Q: The target is a MIP18 family-like domain-containing protein from Rhodothermales: MSMPVPSRLELVERLRSVIDPELGLNIVDLGLIYDLQVSPDGTVEIKLTMTTPACPMSSYIKQEVARVLQRTPGIRRGIIELVWEPPWSPYMIDPEVRRYRFPMYARYY

The starting nanobody, numbered sequentially, is: EVQLVESGGGVVQPGGSLRLSCAASGFTISDLVMYWYRQAAGIERELIASINTGGRAFYVDSVKGRFTISRDNSENTMYLQMNSLRAEDTGLYYCTADPEDRLEFDPDGNYGYWGQGTLVTVSS

Predicted starting complex, target first:
Amino acid sequence: MSMPVPSRLELVERLRSVIDPELGLNIVDLGLIYDLQVSPDGTVEIKLTMTTPACPMSSYIKQEVARVLQRTPGIRRGIIELVWEPPWSPYMIDPEVRRYRFPMYARYY
Amino acid sequence: EVQLVESGGGVVQPGGSLRLSCAASGFTISDLVMYWYRQAAGIERELIASINTGGRAFYVDSVKGRFTISRDNSENTMYLQMNSLRAEDTGLYYCTADPEDRLEFDPDGNYGYWGQGTLVTVSS
Repeated sequence: MSMPVPSRLELVERLRSVIDPELGLNIVDLGLIYDLQVSPDGTVEIKLTMTTPACPMSSYIKQEVARVLQRTPGIRRGIIELVWEPPWSPYMIDPEVRRYRFPMYARYY
Repeated sequence: EVQLVESGGGVVQPGGSLRLSCAASGFTISDLVMYWYRQAAGIERELIASINTGGRAFYVDSVKGRFTISRDNSENTMYLQMNSLRAEDTGLYYCTADPEDRLEFDPDGNYGYWGQGTLVTVSS
């Protein structure tokens, strides 16, 4: 019996386990996931960015995302791309996280 | 044939040093990010270091300051210099590689080239 293809929401929740080790925040709350598509055949495609373009940590994050997605029931294969447009900014951080942990950005609320 | 072959493992006392090599054949490493993983008994394989195409390195906290990753594109080989070794560094060390901005994977976890690993044992 083949496993059902996971929803986009289920994948997002699993990806919260991937932590940016410098900021201590998960990549979903940081707004690093620019695109996430799940096909009926179990192929996932994800576009990620980083808080800075030349971050040596990008290889670590990419590999951790792959590990989480590969272990998800119903995923048969995946493609992870690092993308840089639009450039990431602190305003992409989850509004609740930004309000309580980065109050210097809350005045753009 | 496309291969990555790890070597340089061995038995060493705490505080000692080892230098691991990862030699590639059948493909060129110059356009790839290279990685070192380790696997202790009963634990999943963990990433410990990476080096990008431009030679910039990332290290996990447990090895920062003790391990140095490097690459020699002319020899098609990556290295891991391990200093100040501790008992918790014991494990099987693997290398792998992928393109800098893209990774593809399948359900068996084979999203790059992997060797059989080289064993590092740190014991007194």

A: Every structure and binding effect discussed here is computed, not measured.

Q: V33Y and F105P change the binder's Val33 in CDR1, which grazes target Ser59, and Phe105 in CDR3, nestled among target residues including Ala66, Leu69 and Ile80. Is predicted complex formation favoured or disfavoured?

A: Strongly disfavoured. The pose shifts, and Tyr33 reaches target Ala54 and Pro56, but Pro105 only skims target Gly78. Proline cannot donate phenylalanine's backbone hydrogen bond to Gly78, which probably contributes.

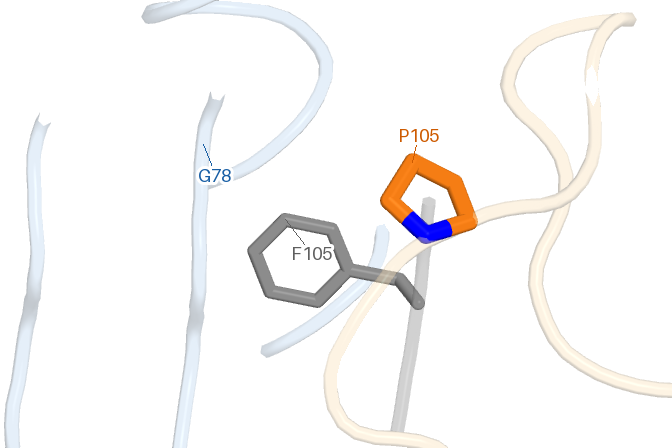
F105P near target Gly78, with the old binder overlaid on the new pose, the old side chain gray, the new orange and the target blue. The close-ups each come from a single predicted structure, whose polar contacts are dashed; some don't hold up in repeat predictions, and the text doesn't count them.

Q: R56W, L103Y, D106W and P107Y replace Arg56, hydrogen-bonded to target Ala54; Leu103, against the target's helix and Ile80; and Asp106 and Pro107, near target Gln70. How does the modelled interaction change?

A: It is diminished. Tyr103 keeps leucine's contacts and Tyr107 bonds to target Arg76's backbone, but Trp56 loses the Ala54 bond, one possible cost.

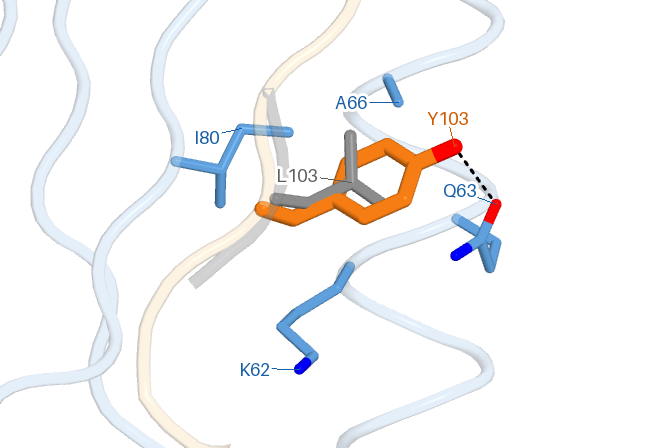
L103Y beside target Lys62, Gln63, Ala66 and Ile80.

Q: V33Y, D101N, R102K and D106R alter the lightly engaged Val33 and Asp106, plus Asp101, backbone-paired with target Leu82, and Arg102, salt-bridged to target Glu81. Is predicted binding worse than for the incumbent, the best design so far?

A: Yes, far worse, with no reliable pose. Added positive charge may suit this arginine-rich surface poorly.

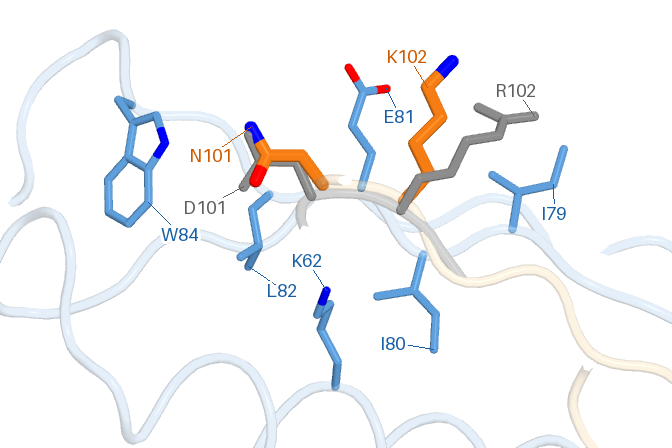
D101N and R102K with target Lys62, Glu81 and Leu82.

Q: F105V and G109H shrink the well-packed Phe105 and enlarge Gly109, which brushes target Gln70. Do the predictions favour this complex?

A: Formation is about unaffected. Val105 keeps the backbone bond to target Gly78 and much of the packing, suggesting a ring is not essential.

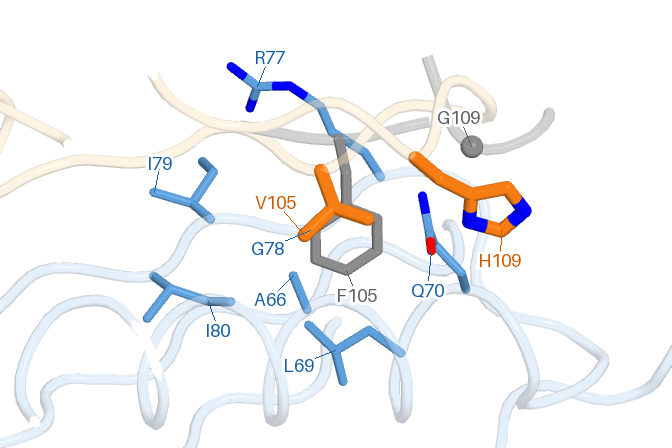
F105V and G109H with target Leu69, Gln70 and Gly78.

Q: F58M and E100Q replace CDR2's Phe58, resting on target Pro56, Met57 and Tyr60, and Glu100, whose backbone bonds to target Lys62. What happens to the computed interaction?

A: It is greatly diminished, and the binder's placement becomes uncertain. Losing aromatic packing could matter, though neither swap is isolated.

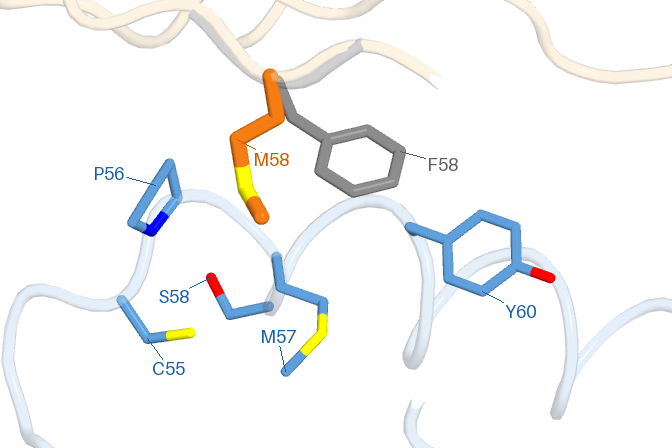
F58M overlaid on the earlier pose, near target Pro56, Met57 and Tyr60.

Q: R102Q and Y111I change Arg102, paired with target Glu81, and Tyr111, hydrogen-bonded to target Gln63. Is this variant expected to bind worse?

A: No, about equally. Gln102 leans on target Ile79, and Ile111 lies along the target helix from Gln63 to Gln70. New packing may offset the lost polar contacts.

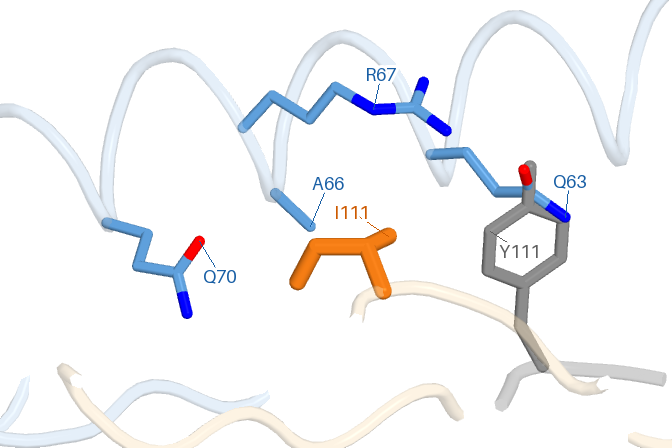
Y111I by target Gln63, Ala66, Arg67 and Gln70, with the old binder overlaid on the new pose.

Q: Y35R, D101N, L103R and G109Y alter Tyr35, against target Ser59 and Gln63; Asp101 and Leu103, paired with the target's strand; and Gly109, near target Gln70. Is modelled complex formation favoured?

A: It is heavily disfavoured, with no dependable pose. Arginines near target Lys62 plausibly trade packing for repulsion.

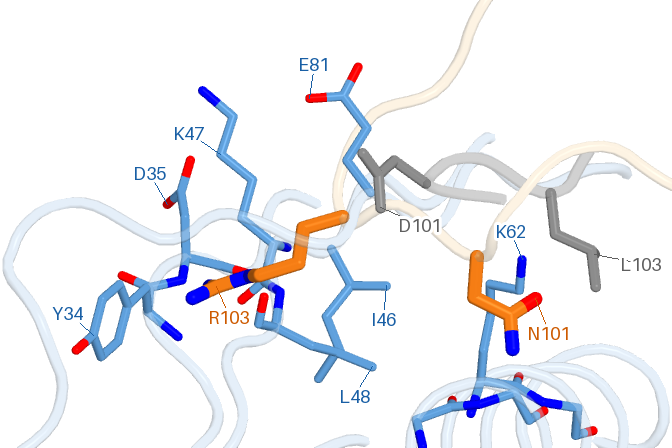
L103R and D101N overlaid on the earlier pose, with target Lys62, Gln63 and Glu81.

Q: S50Y and F105W enlarge CDR2's Ser50, which scarcely reaches target Pro56 and Ser59, and Phe105, between the target's helix and strand. How is the predicted interaction altered?

A: It is enhanced, making this the incumbent. Tyr50 hydrogen-bonds to target Pro56's backbone and covers target Ser59 and Tyr60, while Trp105 extends to target Val44. Both may fill spare space.

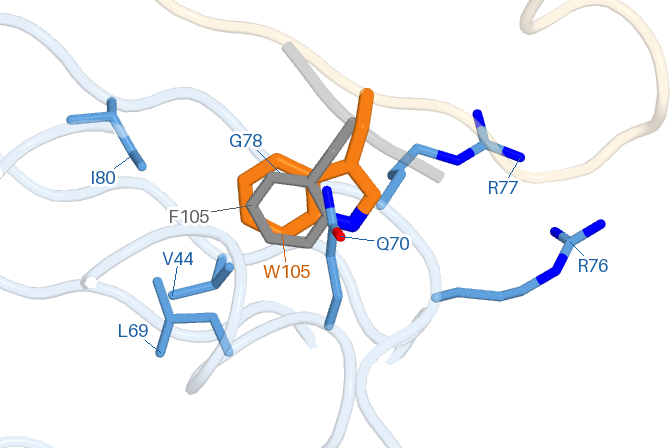
F105W among target Val44, Leu69, Gln70 and Ile80.

Q: Y35N and D98S replace Tyr35, lying on target Ser59 and Gln63, and Asp98, which salt-bridges target Lys62 and bonds to Gln63. Is computed binding worse than the new incumbent's?

A: Yes, it is worse. Asn35 hydrogen-bonds to Gln63, but Ser98 makes no lasting contact. The missing charge pair is a likely cost.

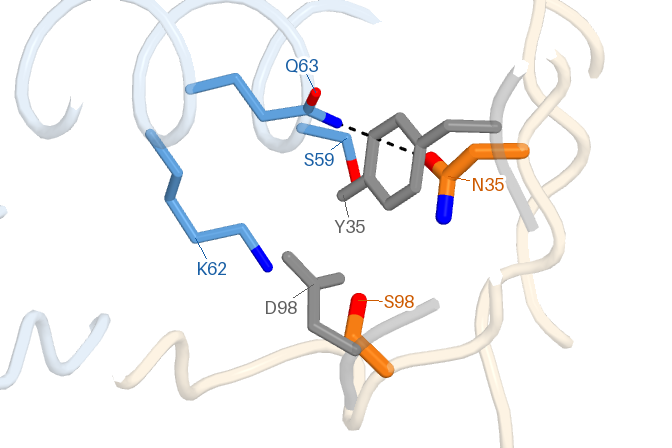
Y35N and D98S with target Ser59, Lys62 and Gln63.

Q: W105F and D106E change Trp105, which reaches target Val44, and Asp106, now salt-bridged to target Arg77. Is the complex favoured in the predictions?

A: Strongly disfavoured. Phe105 falls short of Val44, and Glu106 loses the bridge, bonding through its backbone to target Gln70. Binder Phe58 also leaves target Tyr60, so several losses may add up.

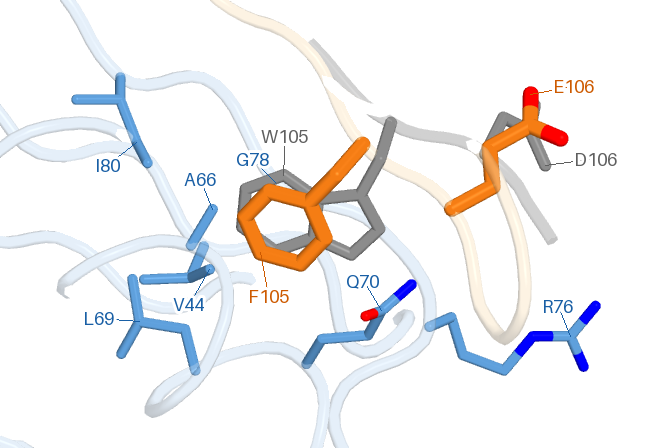
W105F and D106E near target Val44, Gln70 and Ile80.

Q: D101N, R102T, W105F and P107V affect CDR3 residues touching target Leu82, Glu81, Val44 and Arg76, respectively. How does the modelled interaction respond?

A: It is diminished. Asn101 keeps its backbone pairing and Val107 gains one with Arg76, but the Glu81 salt bridge and Val44 contact disappear, perhaps outweighing that gain.

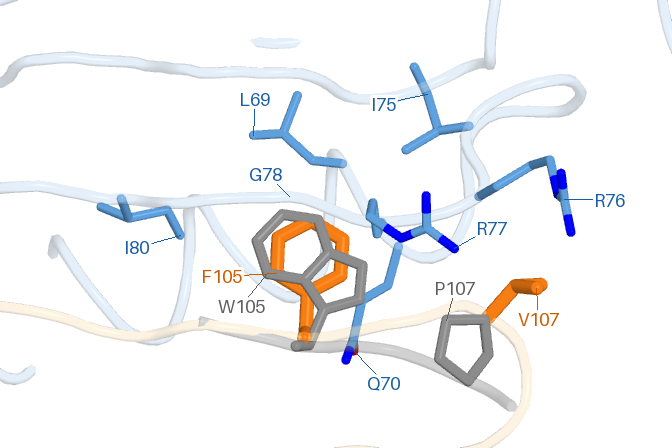
W105F and P107V with target Leu69, Arg76 and Ile80.

Q: Y35N, P99D, D106E and P107A change Tyr35, against target Gln63; Pro99, backbone-bonded to target Lys62; and Asp106 and Pro107, both contacting target Arg77. Is predicted binding worse?

A: No, it is better, and all these swaps carry forward. Asn35 bonds to Gln63, Asp99 keeps the Lys62 bond, Ala107 pairs with target Arg76's backbone, and binder Glu104 and Glu106 salt-bridge Arg77. Extra negative charge may help. Asn35 and Glu106 also appear in losing variants, so context seems important.

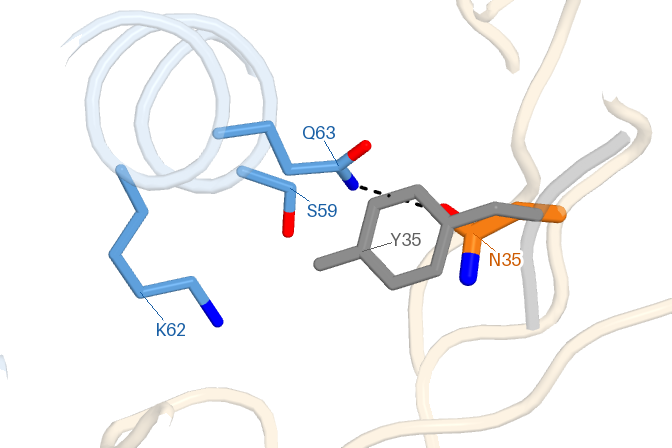
Y35N beside target Ser59, Lys62 and Gln63.

Q: L32Y and G109Q replace CDR1's Leu32, which has no stable target contact, and Gly109, now backbone-bonded to target Gln70. Is computed complex formation favoured or disfavoured?

A: Favoured, giving a new incumbent. Tyr32 remains unengaged and Gln109 only grazes Gln70, although binder Asn110 gains a hydrogen bond to it. These contacts do not clearly explain the improvement.

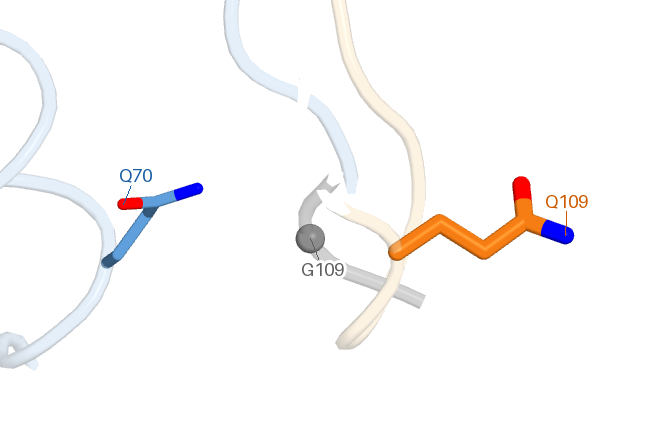
G109Q beside target Gln70.

Q: Y50S, R56G, R102Y and W105F alter Tyr50 and Arg56, both contacting target Pro56; Arg102, bridging to target Glu81; and Trp105, against target Leu69. What is the expected effect on the interaction?

A: It is diminished. Ser50 and Gly56 hardly reach the target, Tyr102 trades the bridge for packing on target Ile79, and Phe105 keeps tryptophan's contacts. The looser CDR2 fit may contribute.

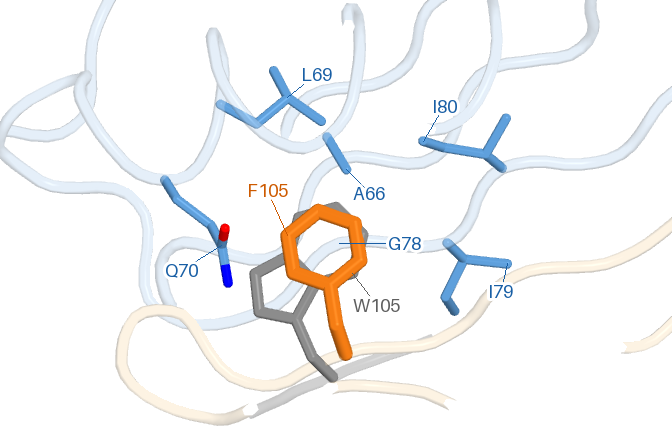
W105F among target Ala66, Leu69, Gln70 and Ile80.

Q: L103D and E104M replace Leu103, tucked against target Lys62, Gln63 and Ile80, and Glu104, salt-bridged to target Arg77. Is modelled binding worse than the incumbent's?

A: Yes, far worse, and no trustworthy pose emerges. Burying a carboxylate while removing a neighbouring charge pair is probably costly.

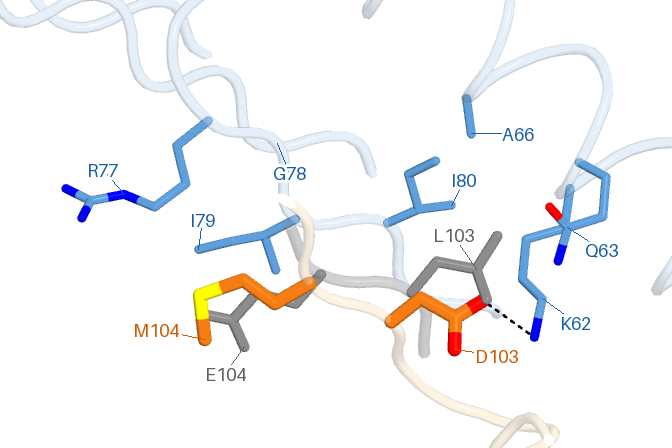
L103D and E104M with target Lys62, Arg77 and Ile80.

Q: F58N and W105G change Phe58, on target Met57 and Tyr60, and Trp105, on target Leu69 and Ile80. Do the predictions favour complex formation?

A: They strongly disfavour it, leaving the pose unresolved. The likely cause is lost hydrophobic packing at separate parts of the interface.

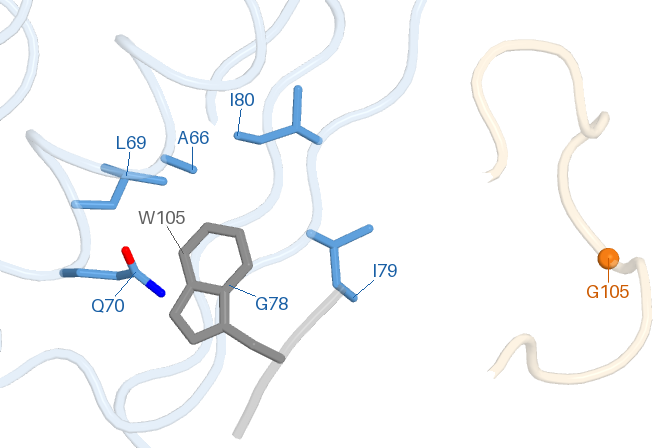
W105G overlaid on the earlier pose, by target Ala66, Leu69 and Ile80.

Q: R56F and D101V replace Arg56, resting on target Pro56, and Asp101, backbone-paired with target Leu82. How does the computed interaction change?

A: It is essentially unaltered, so the incumbent stays. Phe56 adds contact with target Met57, and Val101 packs on Leu82 and keeps the pairing, while binder Asn110 loses its bond to target Gln70. These changes may cancel out.

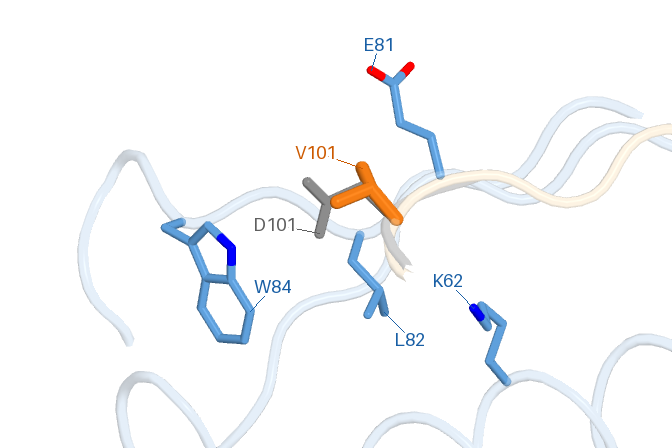
D101V with target Lys62, Glu81, Leu82 and Trp84.

Q: Which design is best overall?

A: The one carrying L32Y, Y35N, S50Y, P99D, F105W, D106E, P107A and G109Q. Its interface is confidently modelled, and it is predicted to bind far better than the start: EVQLVESGGGVVQPGGSLRLSCAASGFTISDYVMNWYRQAAGIERELIAYINTGGRAFYVDSVKGRFTISRDNSENTMYLQMNSLRAEDTGLYYCTADDEDRLEWEADQNYGYWGQGTLVTVSS

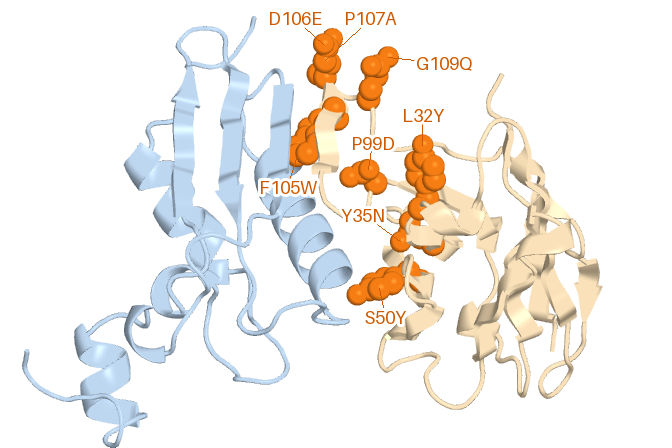
The final complex, with the target pale blue, the binder pale orange and the changed side chains as orange spheres.

Q: What does this target want from a binder?

A: The predictions favour a CDR3 whose positions 101, 103, 105 and 107 pair backbone to backbone with target Leu82, Ile80, Gly78 and Arg76. Hydrophobic side chains suit the space between the target's strand and helix: leucine at binder position 103 and tryptophan at 105 in the best design. Nearby, acidic residues complement target Lys62 and Arg77.

Aromatic Tyr50 and Phe58 in CDR2 cover the patch around target Tyr60, while binder Asn35 and Tyr37 offer hydrogen bonds to target Gln63. Binder positions 56, 101, 102 and 111 tolerate some change.

The predictions disfavour variants with charge at 103, proline or glycine at 105, no ring at 58, or a much more positive CDR3. Because every variant combines swaps, each of these preferences remains an inference.